# Mutations at the interface between a minibinder and sigma-24

The binder covers a mostly helical surface of RNA polymerase subunit sigma-24 from *Dyadobacter*, where aliphatic and aromatic side chains lie among glutamates and basic residues. The starting design has 63 residues and three helices. All structures and outcomes are computed rather than measured, with each mutant judged by how a prediction rates its interface.

Target sequence: MHAISNENTELVELLAQGDKHAFEKIYNRYHARLYRVALSKVRTEENAMEMVQDVFLDLWLRRGQAEIGDLERYLHSAIKYKVLDFFKKEFQRKRYIQLMQLSSQDESFDTEETLAFNELTRSIRHCINNLPEKTRRIFELSRIHHSSPDEISSMLDIPLRTVEYHITQGLKALRSSLKDYIPVLMLSFMSWF

Starting binder sequence: SLPAELAQFLAPYMARIRRGGLAGVSDEDIDNGKIDARIFSDDPEVHLIVDDFLDAIREAKRR

Predicted structure:
């Protein structure tokens, strides 16, 4: 533990000075681990390799500006963000294509998923709308309008602990409502047969 | 928004169950769904809600 931490600290310091040997040591130590993390999330070796290359390119380009405390944690966070960016772009592209296909119902798999998305969205909104008035108001300020508990406490002139309680109650109600979907899906499937 | 975000994580599983029942969702799919929520959201409450839904699928498969 101590010896590895000291070596990483030295490598980071040398990297910041532009030492190419230190960069190569960091790459050789971590590239395979980062590749396995990326590959476990994306299905193509090409995308996983590109993400790893991007992480190390960014590390090199920012070597004098980056504040790296724990090298291993820094690299794992970096690869997580590359994977996240990949899926955000793919998610946004799929959503855009679905919206542009407003008149088409020929893609049965995407159509079933779109119907499920719309139904779930309505059910979640219905659950929120049926919360007790005080809970609903506080939950909406917190989760839809992104107000902090402190801001809500000030806005409504109620104790911070009371705000936190109502947020928790709203989350509990939502969790229960979504859990109840599974039995309903099972009954619907069995009726289909 | 929260409703749309949750729906995006859960809709593929709901669609698969409606098409082919619980057999359409493997234990690996459930595990991957929990990981995906942590990749795409930093919100611990979203993680818990997704976990609960997917765990309910796993529990139903045992019957």
């Amino acid at each position: 533990m101590h010896a590895i931490s000291n070596e990483n600290t030295e490598l980071v310091e040398l990297l910041a000075q532009g030492d190419k040997h230190a960069f190569e040591k960091i790459y050789n130590r971590y590239h395979a681990r980062l590749y396995r993390v990326a590959l476990s999330k994306v299905r193509t070796e090409e995308n996983a390799m590109e993400m790893v290359q991007d992480v190390f390119l960014d590390l090199w380009l920012r070597r004098g500006q980056a504040e790296i405390g724990d090298l291993e944690r820094y690299l794992h966070s970096a690869i997580k963000y590359k994977v996240l960016d990949f899926f955000k772009k793919e998610f946004q592209r799929k959503r855009y294509i679905q919206l542009m296909q407003l008149s088409s119902q020929d893609e049965s798999f995407d159509t079933e998923e779109t119907l499920a998305f719309n139904e779930l969205t309505r059910s979640i909104r219905h659950c929120i709308n049926n919360l007790p008035e005080k809970t609903r108001r506080i939950f909406e300020l917190s989760r839809i309008h992104h107000s902090s508990p402190d801001e809500i406490s000030s806005m409504l002139d109620i104790p911070l602990r009371t705000v936190e309680y109502h947020i928790t109650q709203g989350l509990k109600a939502l969790r229960s409502s979504l859990k109840d979907y599974i039995p309903v899906l099972m009954l619907s499937f069995m009726s289909w047969f | 928004s929260l409703p749309a975000e949750l729906a995006q994580f859960l809709a593929p599983y709901m669609a698969r169950i409606r098409r082919g029942g619980l057999a359409g969702v493997s234990d690996e799919d459930i595990d991957n769904g929990k990981i995906d929520a942590r990749i795409f959201s930093d919100d611990p409450e979203v993680h818990l809600i997704v976990d609960d839904f997917l765990d309910a699928i796993r529990e139903a498969k045992r019957r």

## Helix 1 and the interface rim

The A7M/A15H mutant is much less likely to bind, by the model, than the starting design, which remains the running best. Both positions lie in helix 1, where binder Ala7 rests against target Phe117 and binder Ala15 against target Glu112 and Glu113. Larger side chains may crowd this close approach, but the mutant cannot be placed reliably and neither mutation can be singled out.

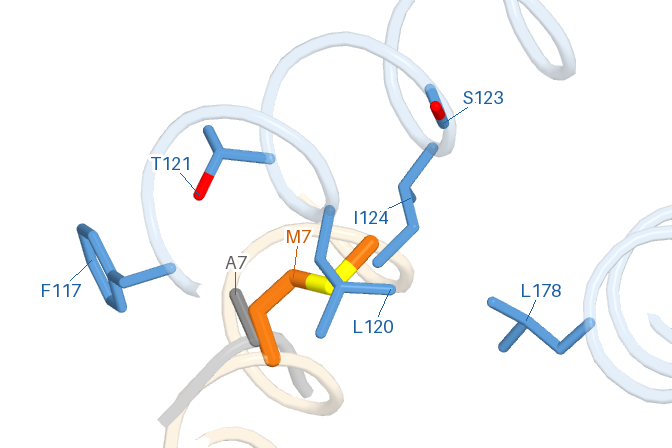
A7M laid onto the earlier pose near target Phe117, Leu120 and Thr121, with the old side chain gray, the new one orange and target residues blue. Only one of the repeated predictions is pictured each time, with dashes for its possible hydrogen bonds; the discussion ignores those that don't recur across predictions.

With A4M and L48E, predicted binding is essentially unchanged, and neither is retained. Binder Met4 packs against target Phe117, which alanine only grazes, and Glu48 in binder helix 3 turns a marginal contact with target Arg175 into a salt bridge. Binder Arg19 also reaches target Glu112, while binder Ile49 loses target Leu174. Gains at the rim may be worth little, or may be offset by the lost hydrophobic packing.

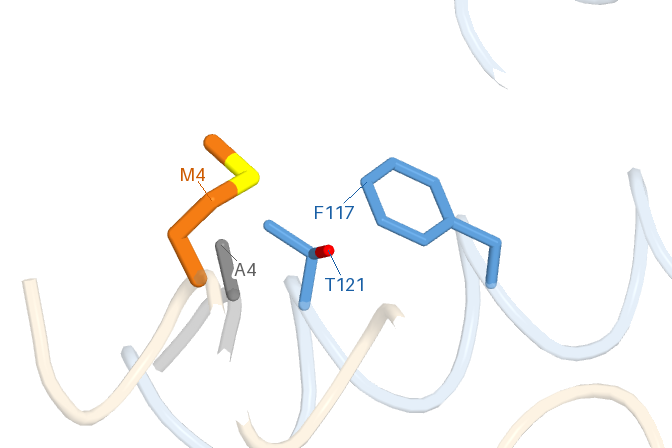
A4M beside target Phe117 and Thr121.

G21I and L48H together are predicted to impair binding severely and are set aside. In the running best, binder loop residue Gly21 only brushes target Phe189, as binder Leu48 does target Arg175. These light contacts do not explain the result, and the mutant has no dependable placement. One possibility is that β-branched isoleucine disfavors a loop conformation open to glycine.

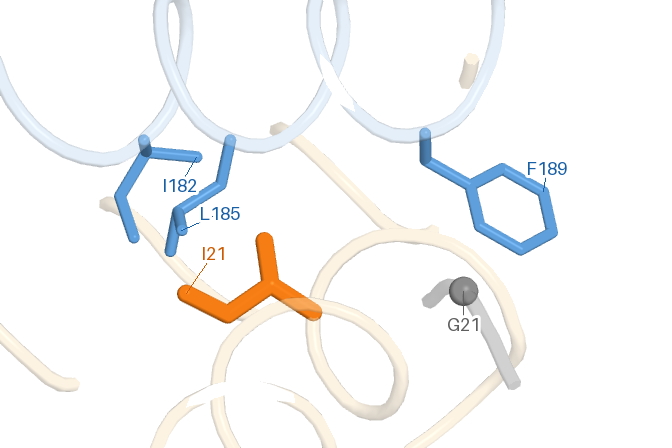
G21I superimposed on the earlier pose, with target Ile182, Leu185 and Phe189.

The M14V/R18K mutant outperforms the starting design in silico and becomes the running best. In helix 1, binder Val14 keeps methionine's contacts with target Ala116, Leu120, Tyr181 and Leu185 but no longer touches Glu119. Binder Lys18, like arginine, forms a salt bridge with target Glu119 and lies against Leu185, while binder Phe53 gains target Tyr181. Compact valine may fit this hydrophobic patch better than flexible methionine, although its contribution cannot be separated from that of lysine.

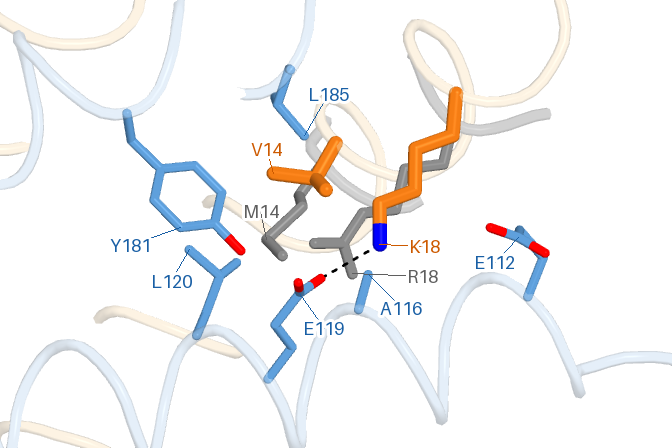
M14V and R18K among target Ala116, Glu119, Leu120, Tyr181 and Leu185.

On introducing A4W and A7V, the modelled interaction gets weaker, so the running best stands. Binder Trp4 makes fuller contact with target Phe117. Binder Ala7 touches target Phe117, Leu120 and Thr121 in the running best, and valine loses the threonine. Nearby, binder Leu6 and Leu10 part from target Ile124 and Leu178, respectively, although binder Leu2 gains a backbone hydrogen bond to target Arg143. The added bulk may disturb the seating of helix 1.

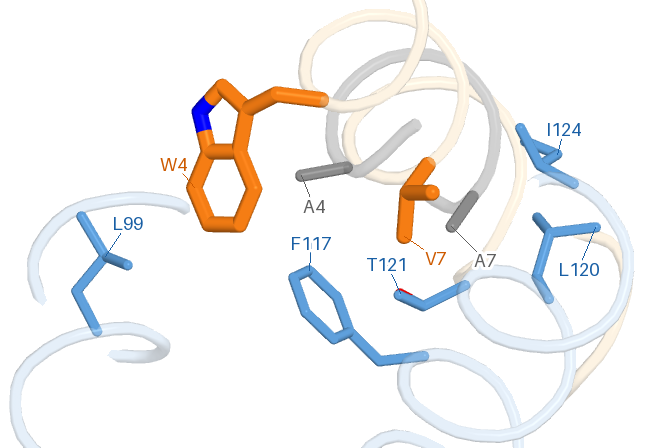
A7V and A4W with target Phe117, Leu120, Thr121 and Ile124.

## The loop before helix 3 and the basic target residues

The modelled interface deteriorates sharply with S41T and D43W, and both are discarded. Binder Ser41 has no consistent partner, and threonine only skims target Phe87. Binder Trp43 lies against target Arg143 but cannot form aspartate's salt bridge. The binder shifts, gaining contacts with target Lys88, Phe91 and Gln92 while its Leu2, Leu10 and Val14 lose target Arg143, Leu178 and Leu120, respectively. Exchanging a charge pair for a bulky ring plausibly contributes to this displacement.

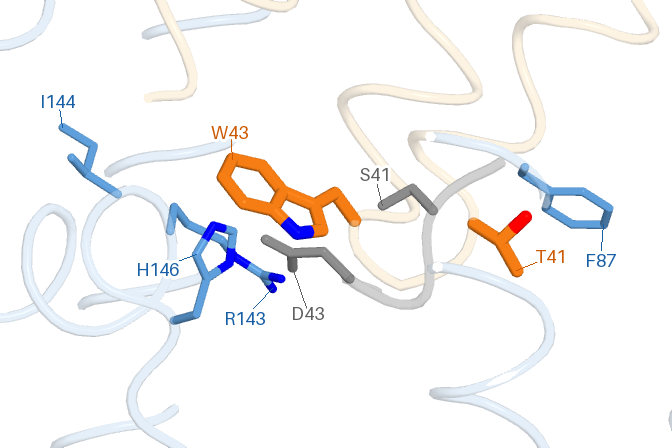
D43W and S41T with target Phe87, Arg143, Ile144 and His146.

D42F combined with D52E underperforms the running best in silico and is not kept. Binder Asp42 forms a salt bridge with target Lys88, whereas phenylalanine lies against target Lys80. In helix 3, binder Glu52 preserves the salt bridge to target Arg175 but gives up aspartate's contact with Lys179. Binder Leu48 gains target Arg175, and binder Ile49 loses target Leu174. Either the missing charge pair or the repacking of helix 3 could be responsible.

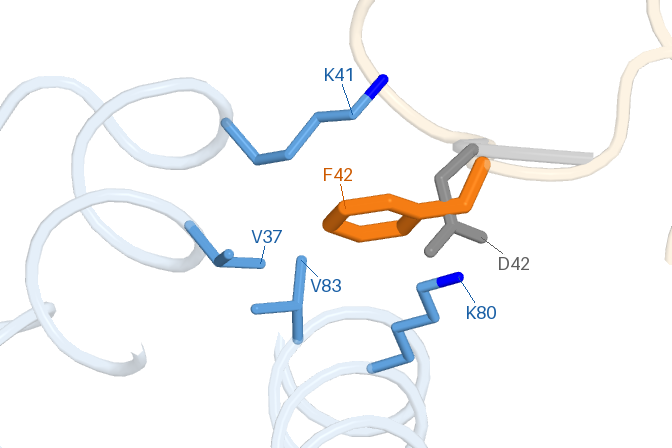
D42F near target Lys80 and Val83, with the old binder laid onto the new pose.

## The helix 1 face and the Arg143 region

A7E with A15Q makes the modelled interaction far weaker, leaving the running best in place. No reliable arrangement emerges for the mutant. Glutamate at binder position 7 would bring charge and bulk against target Phe117, Leu120 and Thr121, while glutamine at position 15 would need more room beside target Glu112 and Glu113. As with A7M/A15H, the result suggests that at least one of these sites needs a small residue.

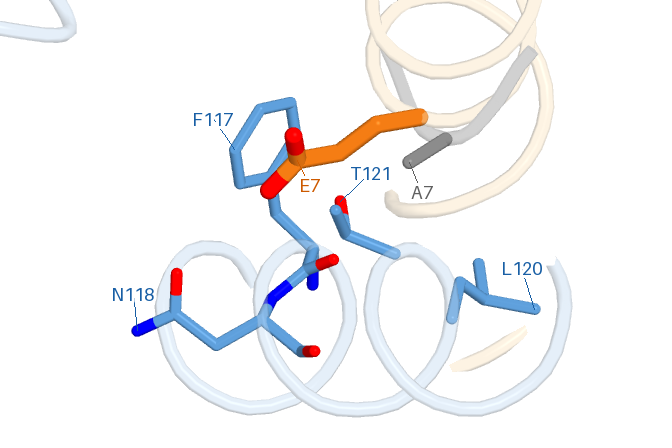
A7E overlaid on the earlier pose beside target Phe117, Leu120 and Thr121.

The L6W/D43Q mutant is far less likely to bind, by the model, and is dropped. In the running best, binder Leu6 sits against target Ile124 and binder Asp43 pairs with target Arg143. Tryptophan may be too large for the former site, and neutral glutamine cannot sustain the salt bridge. The mutant's position is too uncertain to distinguish these explanations.

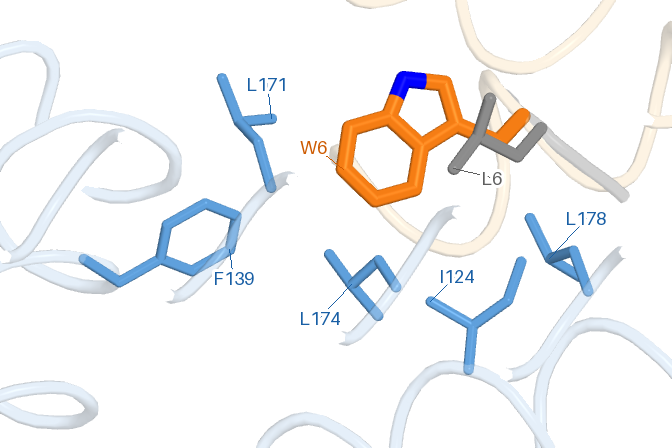
L6W among target Ile124, Phe139, Leu171, Leu174 and Leu178.

Predicted binding falls steeply with L2A and I17H, neither of which is carried forward. Near opposite ends of helix 1, binder Leu2 contacts target Phe139 and Arg143, and binder Ile17 contacts target Leu185. Alanine removes nonpolar surface and histidine introduces a polar ring, so both ends may lose hydrophobic packing. The prediction offers no trustworthy complex in which to check this.

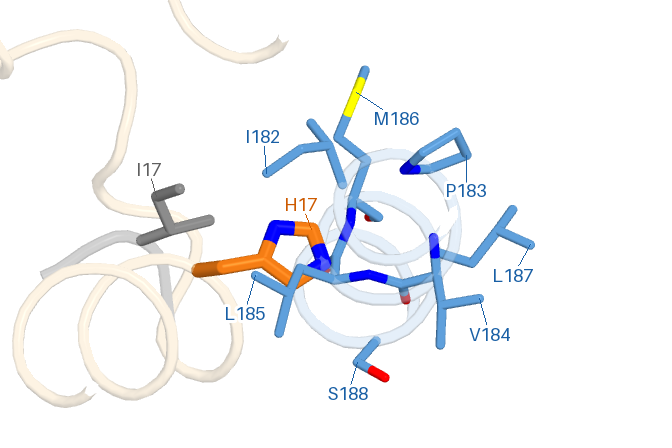
I17H placed on the earlier pose near target Ile182, Leu185 and Met186.

A4S and E45D are together predicted to improve binding, and both join the running best. Binder Ser4, like alanine, only grazes target Phe117 and Thr121. In helix 3, binder Asp45 retains glutamate's salt bridge with target Arg143 and its packing against Arg143 and Leu171. The contacts therefore do not explain the gain, though a shorter acid might form the same charge pair with less loss of flexibility.

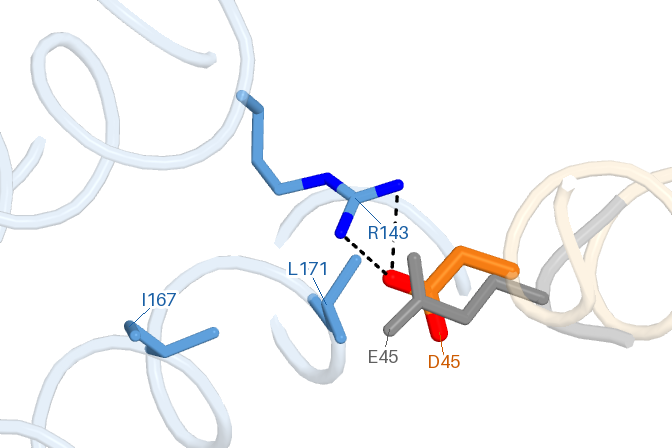
E45D with target Arg143, Ile167 and Leu171.

## The C-terminal half of helix 1, and helix 2

With A15I and D31E, the modelled interface deteriorates and the running best is unchanged. Binder Ile15 keeps target Glu112 and Glu113 and adds Ala116, but binder Pro12 loses target Glu113 and binder Phe53 loses target Tyr181. Position 31, in binder helix 2, has no persistent target contact with either acid. Isoleucine may hold the helices slightly apart, which would fit the other mutants that enlarge Ala15.

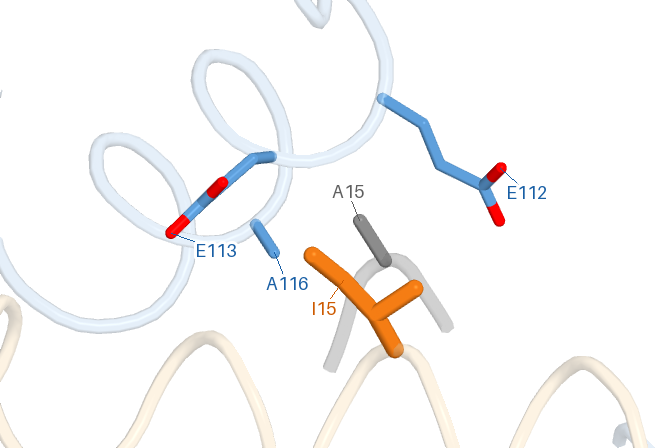
A15I beside target Glu112, Glu113 and Ala116.

The A11Y/G20L mutant underperforms by a wide margin in silico and is not adopted. Binder Ala11 lies against target Ala116 and Phe117, where there is probably little room for a tyrosine ring. Binder Gly20 ends helix 1 in faint contact with target Phe189, and leucine could strain the turn there. Both explanations are tentative because the mutant has no well-defined position on the target.

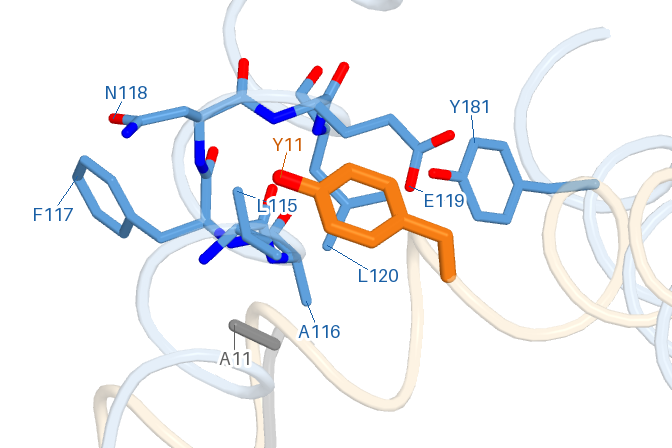
A11Y mapped onto the earlier pose with target Ala116, Phe117, Leu120 and Tyr181.

I17M and D36I are jointly predicted to impair binding, so neither is kept. Binder Met17 still contacts target Leu185, while isoleucine at position 36 in helix 2 loses aspartate's slight contact with target Phe87. Binder Phe53 also separates from target Tyr181. These modest changes offer no clear cause, although methionine may pack less firmly than the more rigid isoleucine it replaces.

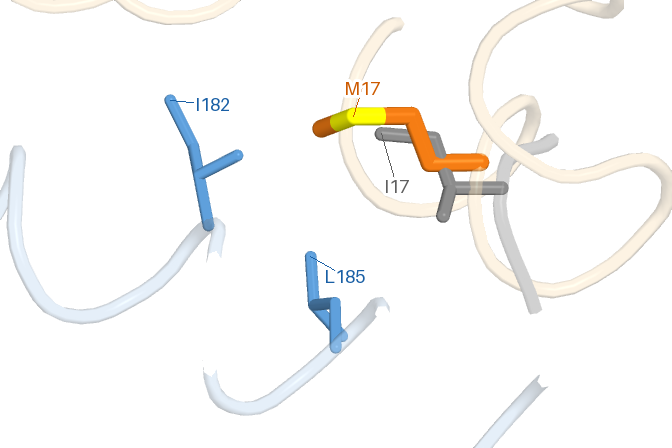
I17M next to target Ile182 and Leu185.

With P12R and I35R, the modelled interaction gets stronger, and this mutant becomes the running best. Binder Pro12 touches only target Glu113. Arginine keeps that contact, extends along target Met100 and Phe109, and forms a hydrogen bond with Tyr96. Position 35 in binder helix 2 has no stable target partner before or after.

The binder also shifts. Its Phe9 meets target Tyr96, its Pro3 trades target Arg125 for Ile144, and its Leu6 leaves target Ile124. Its Leu2 loses target Phe139 but gains a backbone hydrogen bond to Arg143. The reach of Arg12 and the removal of a mid-helix proline are plausible causes of the gain, but an indirect effect of I35R cannot be excluded.

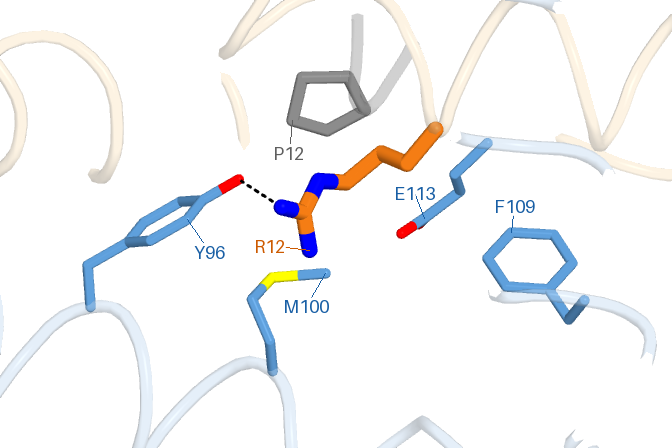
P12R with target Tyr96, Met100, Phe109 and Glu113.

## The interface as a whole

The best design overall carries A4S, P12R, M14V, R18K, I35R and E45D. It far outperforms the starting design in silico, and its interface is predicted with confidence.

Final binder sequence: SLPSELAQFLARYVARIKRGGLAGVSDEDIDNGKRDARIFSDDPDVHLIVDDFLDAIREAKRR

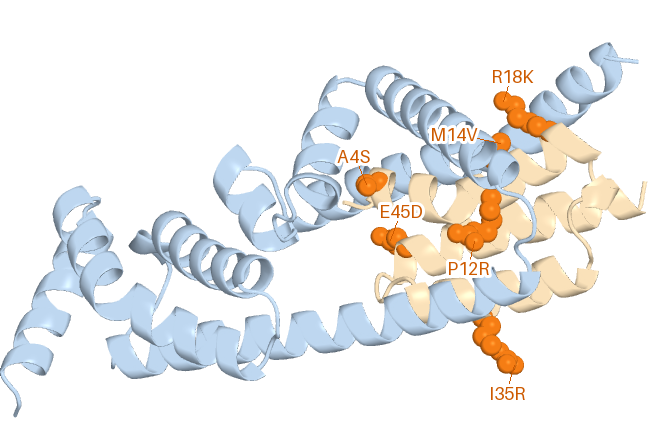
The final complex, with the target pale blue, the binder pale orange and side chains that differ from the start as orange spheres.

Because every mutant carries a pair of mutations, preferences at single positions remain inferences. The predictions favor a closely seated helix 1, with alanines at binder positions 7, 11 and 15 facing the target helix from Glu112 to Thr121. Aliphatic residues suit binder positions 2, 6, 14 and 17, including compact Val14 against target Leu120 and Tyr181. In helix 3, binder Ile49, Phe53 and Ile57, which are not varied, cover target Leu174, Leu178 and Ile182.

Around this core, the predictions favor a long hydrogen-bonding side chain at binder position 12, reaching target Tyr96, and a base at position 18, opposite target Glu119. Aspartates suit binder positions 45 and 52, opposite target Arg143 and Arg175. Keeping the binder's loop aspartates is also favored, although in the final complex Asp42 forms a hydrogen bond with target Gln92 and Asp43 no longer pairs with target Arg143. By the model, the changes to avoid are bulk or charge on the alanine face, aromatic residues in place of the loop acids, large residues at binder Gly20 and Gly21, and added rim contacts that come at the expense of core packing.